# Designing a nanobody against protein adenylyltransferase

Target, protein adenylyltransferase: MEDMNKIIKILEEHMEELKKKYHVKELRLFGSFVRGEQRKKSDVDVLVEFEQPIGFFKFLELEEYLSKLLGIRVDLVSKKALKPRIGKHILKEAVRI

Starting nanobody, numbered sequentially along its chain: QVQLVESGGGLVQAGGSLRLSCAASGRIDNIYAQGWFRQAPGKEREFVAAIKLRRGIPYYADSVKGRFTISRDNAKNTVYLQMNSLKPEDTAVYYCAARERPYSLKPPKTLIYWGQGTQVTVSS

Predicted starting complex, target first:
Amino acid sequence: MEDMNKIIKILEEHMEELKKKYHVKELRLFGSFVRGEQRKKSDVDVLVEFEQPIGFFKFLELEEYLSKLLGIRVDLVSKKALKPRIGKHILKEAVRI
Amino acid sequence: QVQLVESGGGLVQAGGSLRLSCAASGRIDNIYAQGWFRQAPGKEREFVAAIKLRRGIPYYADSVKGRFTISRDNAKNTVYLQMNSLKPEDTAVYYCAARERPYSLKPPKTLIYWGQGTQVTVSS
Repeated sequence: MEDMNKIIKILEEHMEELKKKYHVKELRLFGSFVRGEQRKKSDVDVLVEFEQPIGFFKFLELEEYLSKLLGIRVDLVSKKALKPRIGKHILKEAVRI
Repeated sequence: QVQLVESGGGLVQAGGSLRLSCAASGRIDNIYAQGWFRQAPGKEREFVAAIKLRRGIPYYADSVKGRFTISRDNAKNTVYLQMNSLKPEDTAVYYCAARERPYSLKPPKTLIYWGQGTQVTVSS
């Protein structure tokens, strides 16, 4: 909970840059940090939706940028890449930034 | 430090199928994504498909979605690209790629390893 609130604050502070540089429409957190089950080495799971396609290399660049920004390794997942069944489960637990 | 070995390329008629394999070996502990890129003569290397190893989520270029399927065998550290409904425009050298997770959260120097490539030729 405390770790999740810190992550949310940092992402909120940088949201305008993410929208401009990476065409981010929306970010959500999911996974172990949302459930309070994170370990010391846990990745932060981030779900992203884009306003427009950005290409796979730019997607990886965004993942690295988020990792640097948070000081924690980020596992970035594109909403468009999720299968409907698994995506439904992730969206139910996900916390919107 | 990481070696990628591709196989499965060849000549096939339009509408046909091929399956590419990419075995990873060496210092693979920090590899978290593997995928395929392709380069046709006179064109830039373009993304085809990738899979992130932790959750097994595949990513596809729009031009191959629905025709190509990426999968992996964790025990063999091998990624496959099943290519169906092949078209002459799929003709290219296909390169396996693997992406390393950064050791540091500072900008990394090198995160991507490449195979030597395998030729896929689709005749009309």

All structures and binding effects described here are computed predictions, not measurements.

Candidate 1. With Tyr59Arg in the nanobody's CDR2 loop and Leu105Ser in CDR3, predicted affinity is much lower than for the starting design. Tyr59 originally lies against target Phe56, Phe59 and Ala81, and Leu105 against target Gly71. The candidate cannot be placed reliably, so its contacts are unknown, but a charged arginine plausibly suits that hydrophobic patch poorly.

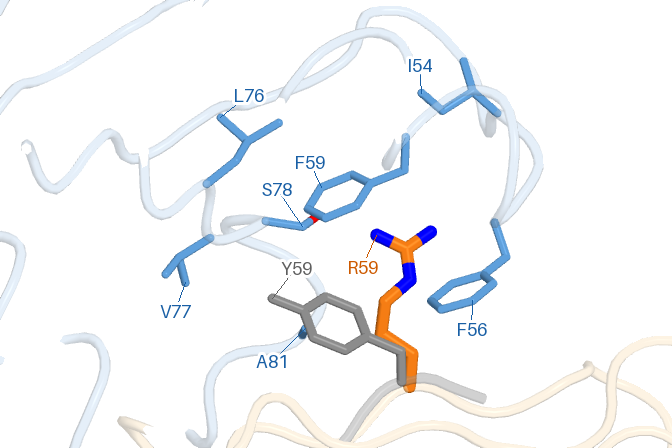
Tyr59Arg near target Phe56, Phe59 and Ala81, with the old side chain gray, the new one orange and target residues blue. Here and below, any dashes link polar atoms that lie close in one sampled model; some don't hold up in repeat predictions, and the text doesn't count them.

Candidate 2. Arg99Lys, Pro102Asp and Ile112Thr, all in CDR3, leave predicted affinity about the same. Lys99 keeps the contact with target Leu60 but loses the salt bridge to target Glu64. Position 102 gives up its backbone hydrogen bond to target Arg73, and position 112 its faint contact with target Phe57. These interactions appear dispensable here, and the starting design remains the running best.

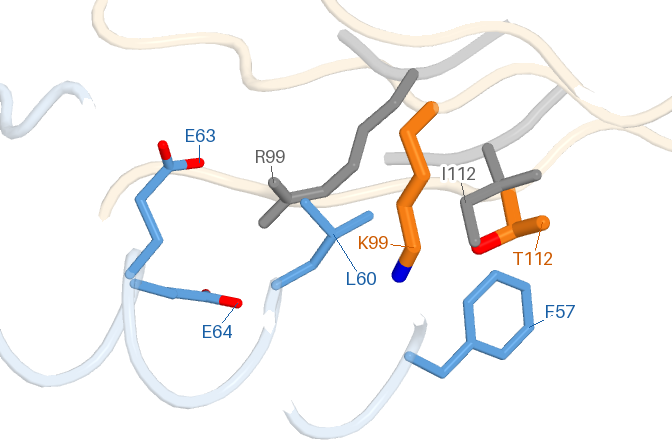
Arg99Lys and Ile112Thr with target Phe57, Leu60 and Glu64.

Candidate 3. Combining Pro58Asn in CDR2 with Arg99Lys, Pro102Glu and Leu105Asp is computed to be unfavorable. Positions 58 and 99 keep their contacts, while Glu102 loses the bond to target Arg73 and Asp105 leaves target Gly71. Replacing an engaged leucine with a carboxylate, which is costly to remove from water, may contribute.

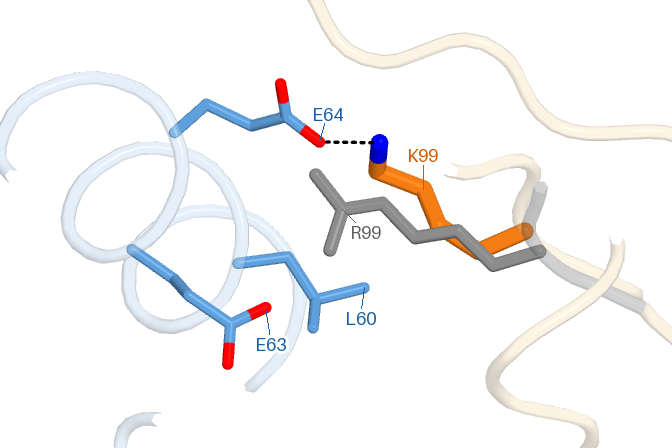
Arg99Lys with target Leu60, Glu63 and Glu64.

Candidate 4. A nanobody carrying Asn30Gln in CDR1, Lys52Tyr in CDR2 and Pro108Tyr in CDR3 is predicted to bind much more weakly. No dependable binding arrangement emerges. Of the original residues, only Lys52 has steady contacts: salt bridges to target Glu63 and Asp75 and a hydrogen bond to the target Leu76 backbone. Neutral tyrosine cannot form those bridges, making it the likeliest cause.

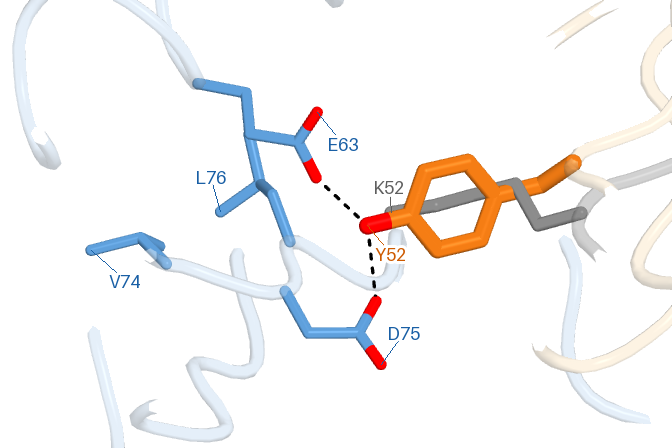
Lys52Tyr with target Glu63, Asp75 and Leu76.

Candidate 5. Ala50Val, Arg55Lys and Ile57Met, all in CDR2, are computed to be strongly unfavorable. In the running best, Ala50 meets target Phe56, Ile57 meets target Val77, and Arg55 rests against target Phe30 while pairing with target Asp45 and Asp75. The candidate's placement is too uncertain to explain why such conservative replacements cost so much.

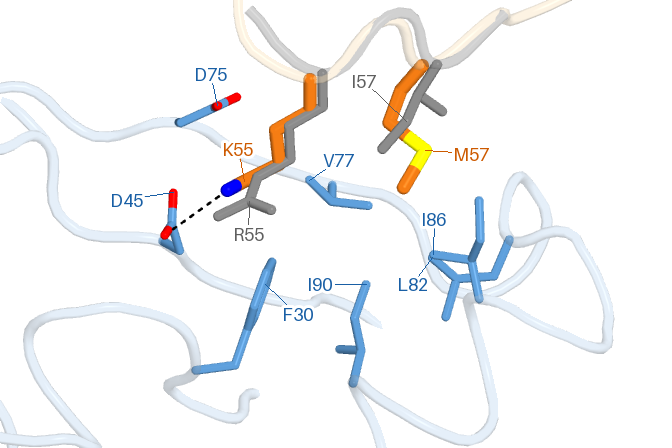
Arg55Lys and Ile57Met with target Phe30, Asp45, Asp75 and Val77.

Candidate 6. When Ala50Val is paired with Arg55Tyr, predicted affinity is lower. Val50 still reaches target Phe56. Tyr55 keeps the contact with target Phe30 and hydrogen-bonds to target Asp45, but the arginine's salt bridges disappear. Either the lost charge or the added bulk at these positions could be responsible.

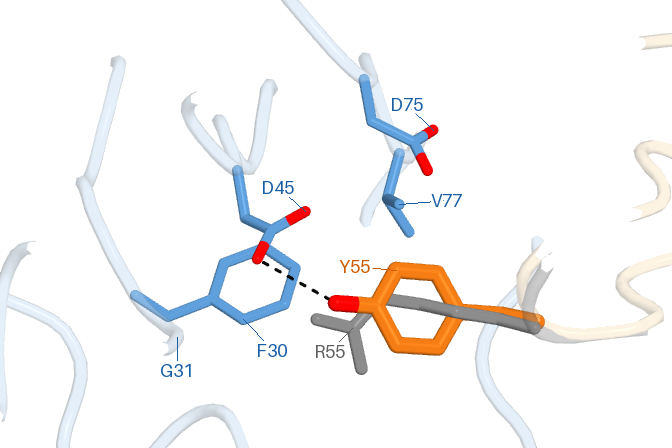
Arg55Tyr with target Phe30, Asp45 and Asp75.

Candidate 7. With Tyr32Met in CDR1, Pro58Glu in CDR2 and Tyr103Leu in CDR3, the nanobody is predicted to bind more tightly. Where Pro58 only grazes target Ala81, Glu58 forms a salt bridge with Lys83 in a target loop. Met32 gives up tyrosine's hydrogen bond to target Glu63, position 103 stays peripheral, and binder Thr110 gains a hydrogen bond to target Glu64. The new charge pair is a plausible contributor, though it is not tested alone. All three replacements enter the running best.

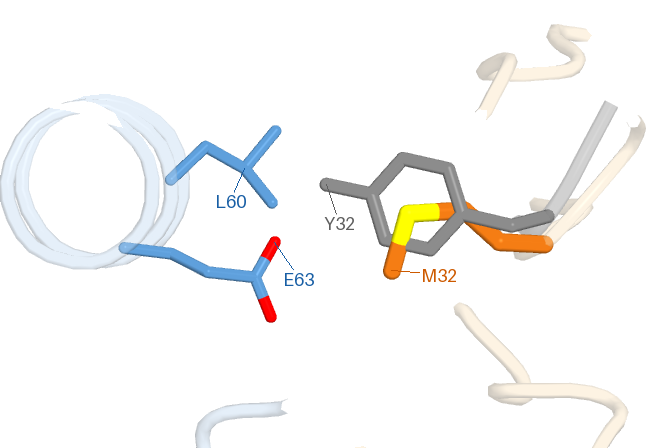
Tyr32Met with target Leu60 and Glu63.

Candidate 8. Arg55Leu, Glu58Pro, Pro102Thr and Leu105Gly give lower predicted affinity than the new running best. Leu55 stays against target Phe30 but cannot pair with target Asp45, and Pro58 drops the bridge to target Lys83. CDR3 also loses its backbone bond to target Arg73 and its contacts with target Gly71 and Ile72. The losses are too widespread to single one out.

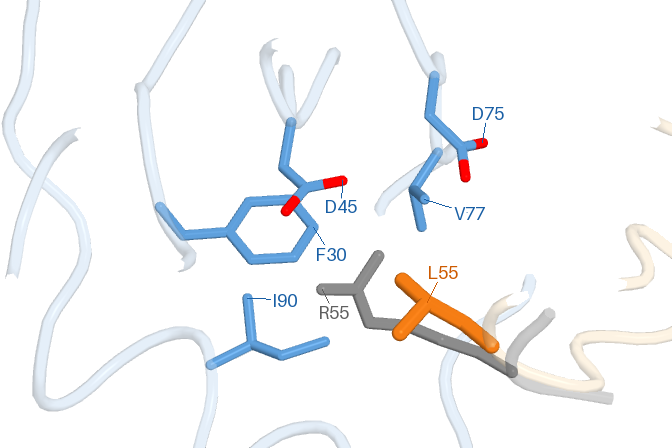
Arg55Leu with target Phe30, Asp45 and Asp75.

Candidate 9. Arg55Ser and Glu58Ser, joined by Pro108Val and Thr110Ile in CDR3, are computed to be unfavorable. The serines seem too short to reach target Phe30, Asp45 and Lys83, and they carry no charge. Ile110 loses the hydrogen bond to target Glu64, while position 108 remains marginal. A new bridge from binder Arg54 to target Asp43 apparently does not compensate.

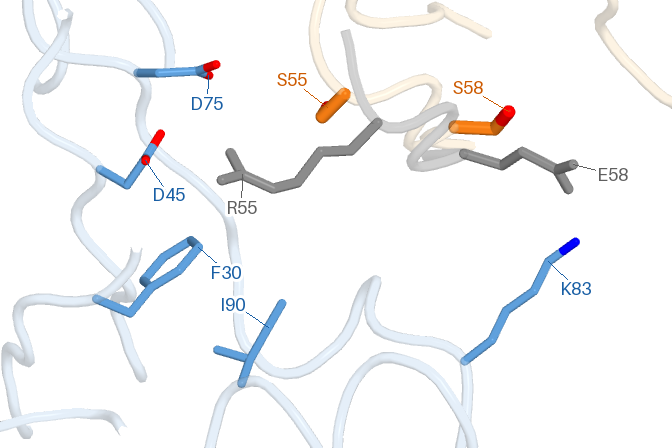
Arg55Ser and Glu58Ser with target Phe30, Asp45 and Lys83.

Candidate 10. After Ile57Leu and Tyr59Ile, predicted affinity is much lower. Position 57 exchanges target Ala81 for target Val77. In the running best, Tyr59 spans target Phe56, Phe59 and Ala81 and hydrogen-bonds to the target Ser78 backbone, whereas Ile59 retains only target Phe59. This suggests that hydrophobicity alone cannot substitute for a broad ring with a polar tip.

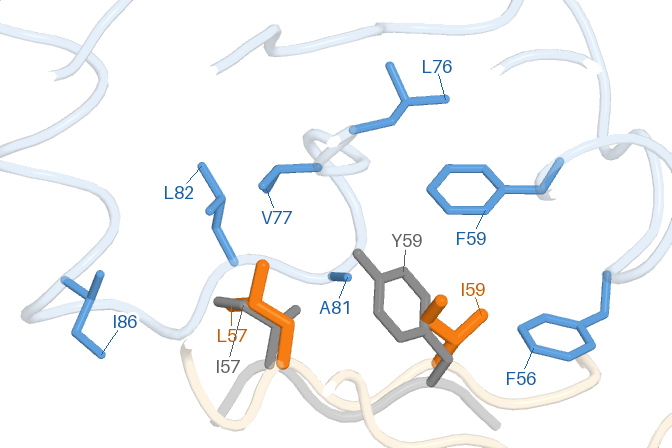
Tyr59Ile and Ile57Leu with target Phe56, Phe59, Val77 and Ala81.

Candidate 11. The design with Arg54His in CDR2, Pro102Ile and Leu105Tyr is predicted to bind more weakly. Arg54 forms salt bridges with Asp45 and Asp75 on the target's strands, while the shorter, mostly neutral histidine simply rests against the latter. The CDR3 replacements also loosen contact with target Gly71, Ile72 and Arg73, so both loops may share the cost.

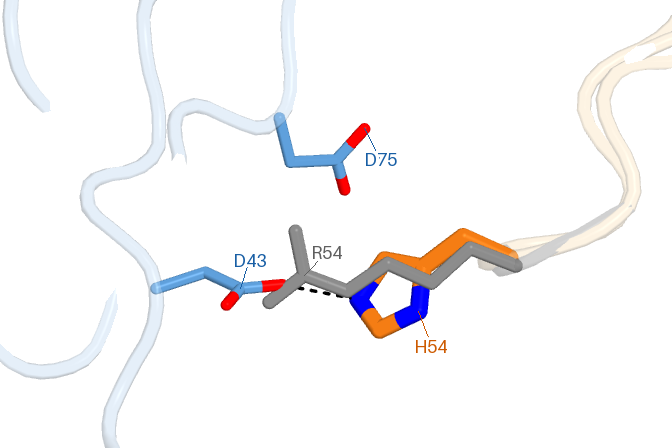
Arg54His with target Asp43 and Asp75, the old binder overlaid on the new pose.

Candidate 12. Together, Glu58Ser, Arg99Gln and Pro102Leu are computed to be unfavorable. Gln99 keeps target Leu60 and hydrogen-bonds to the target Phe57 backbone, but loses arginine's salt bridge, which in the running best goes to target Glu63. The nanobody shifts, and neither Ser58 nor Leu102 holds a steady contact. Once again, losing the pairing with target Lys83 may matter.

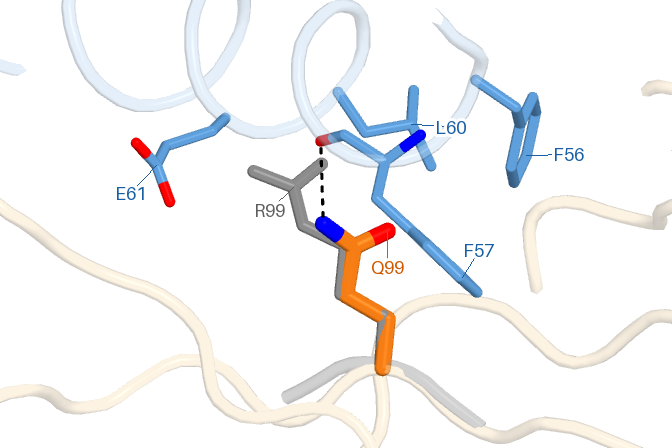
Arg99Gln with target Phe57 and Leu60, the old binder overlaid on the new pose.

Candidate 13. For Arg55Lys, Ile57Val, Glu58Gly and Arg99Tyr, predicted affinity is lower. Lys55 pairs with target Asp45 and Asp75 but leaves target Phe30, and Tyr99 keeps only target Leu60. The smaller Val57 and Gly58 release target Ala81 and Lys83, respectively. Because the whole binder shifts, the cause may extend beyond these local losses.

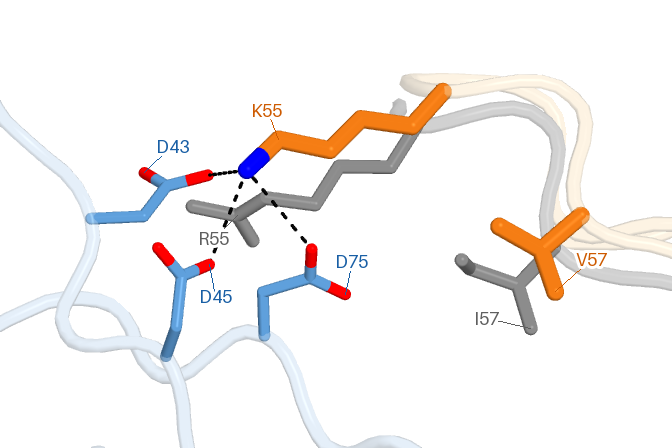
Arg55Lys and Ile57Val with target Asp43, Asp45 and Asp75, the old binder overlaid on the new pose.

Candidate 14. With Arg55Leu and the CDR3 replacement Arg101Met, predicted affinity is higher. Arg101 pairs with target Asp43 but sits beside the similarly charged target Arg73. Neutral Met101 lies along target Glu64, Ser67 and Arg73 and takes over the backbone hydrogen bond from binder Pro102. Binder Asn30 and Met32 now engage that arginine too. Leu55 keeps target Phe30 without a salt bridge, just as in candidate 8, so relief of repulsion at 101 is an attractive but unproven explanation. Both replacements are carried forward.

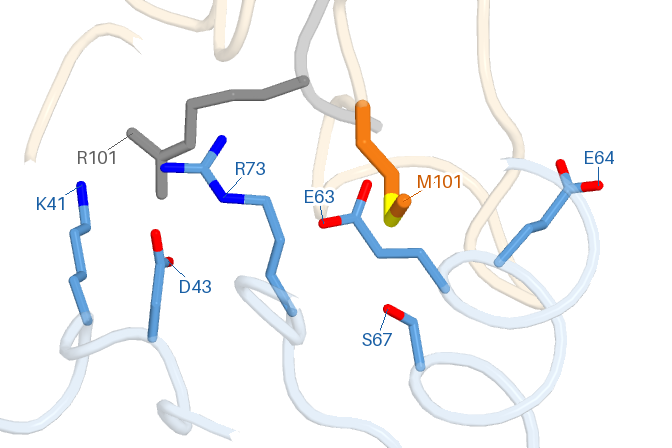
Arg101Met with target Asp43, Glu64, Ser67 and Arg73.

Candidate 15. Asn30Pro, Ile57Leu, Tyr59Phe and Arg99Gln are computed to be strongly unfavorable. Lacking the hydroxyl, binder Phe59 loses the bond to the target Ser78 backbone, and it also leaves target Phe56 and Phe59. Pro30 gives up a hydrogen bond to target Arg73 and Gln99 leaves target Leu60, although Leu57 newly reaches target Leu82 and Ile86. Tyrosine's hydroxyl may help position its ring, but the other replacements cloud that inference.

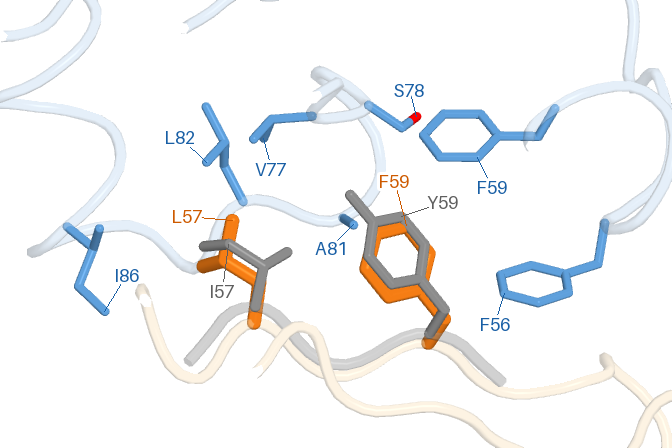
Tyr59Phe and Ile57Leu with target Phe56, Phe59, Ser78 and Leu82.

Candidate 16. Carrying Arg54Tyr, Tyr59Leu, Arg99Leu and Thr110Met, the nanobody is predicted to bind far more weakly. Its position on the target is unresolved. Neutral residues at 54 and 99 cannot maintain the bridges to target Asp45, Asp75 and Glu63, and Leu59 lacks both ring and hydroxyl, so several losses probably add up.

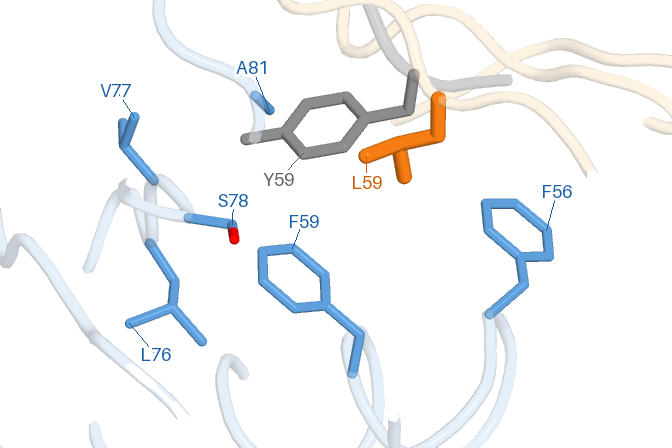
Tyr59Leu with target Phe56, Phe59, Ser78 and Ala81.

Candidate 17. Ile28Thr and Ala33Thr in CDR1, with Arg99Val and Pro108Ile, are computed to be favorable. Val99 keeps target Leu60 without arginine's polar interactions, suggesting that charge is optional here. Ile108 retains target Ser67 and exchanges target Lys68 for Gly71. Thr28 has no steady contact and Thr33 only brushes target Phe56, while binder Ile112 and Trp114 settle against target Phe57. A closer nonpolar fit along this target helix may explain the gain. All four replacements join the running best.

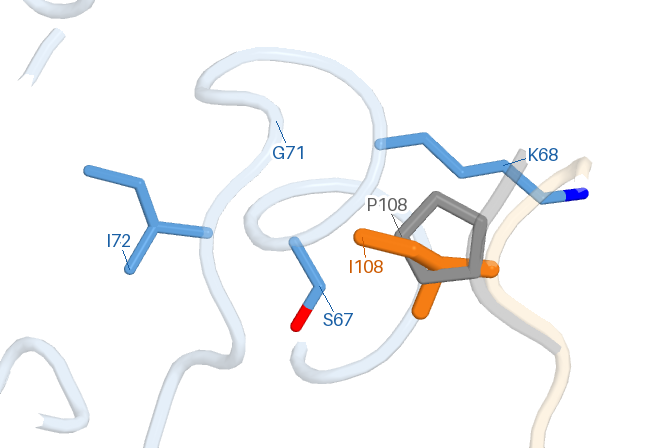
Pro108Ile with target Ser67, Lys68 and Gly71.

Candidate 18. Met32Tyr and Ala50Phe give lower predicted affinity. Tyr32 recovers its hydrogen bond to target Glu63 but loses methionine's contacts with target Arg73 and Asp75. Phe50 reaches target Phe59 as well as Phe56, while binder Tyr59 loses the latter. The added ring may compete with the tyrosine for the same surface.

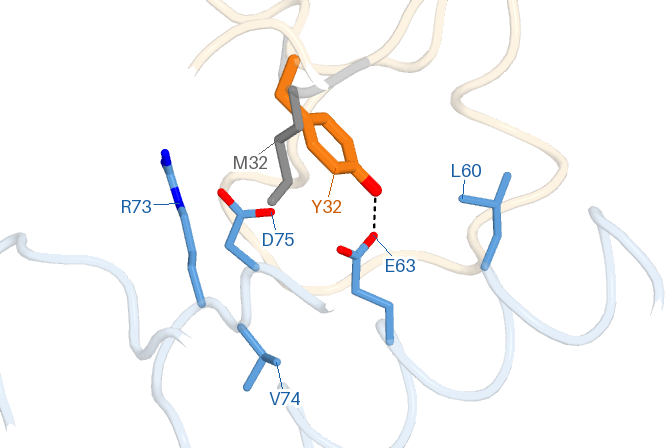
Met32Tyr with target Glu63, Arg73 and Asp75.

The best design overall is candidate 17, predicted to bind much more tightly than the start. It carries Ile28Thr, Tyr32Met, Ala33Thr, Arg55Leu, Pro58Glu, Arg99Val, Arg101Met, Tyr103Leu and Pro108Ile.

Final sequence: QVQLVESGGGLVQAGGSLRLSCAASGRTDNIMTQGWFRQAPGKEREFVAAIKLRLGIEYYADSVKGRFTISRDNAKNTVYLQMNSLKPEDTAVYYCAAVEMPLSLKPIKTLIYWGQGTQVTVSS

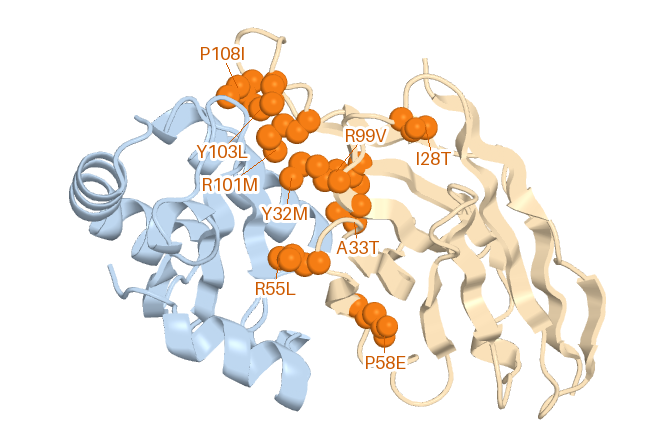
The final complex, with the target pale blue, the binder pale orange and side chains that differ from the start as orange spheres.

Because replacements always come in groups, this target's preferences at single positions remain inferences. At the hydrophobic patch of target Phe56, Phe57 and Phe59, the predictions favor binder Tyr59 and a small Ala50, supported by Ile112 and the framework aromatics Phe37, Phe47 and Trp114. They also favor complementary charges in CDR2: Lys52 and Arg54 facing target Glu63, Asp45 and Asp75, and Glu58 facing target Lys83.

Elsewhere the predictions favor nonpolar binder side chains: Met32 and Met101 around target Arg73, Leu55 at target Phe30, Ile57 at target Val77, Val99 at target Leu60 and Ile108 at target Ser67. They argue against replacing binder Tyr59, neutralizing positions 52, 54 or 58, enlarging position 50, or placing a positive charge at 101 beside target Arg73.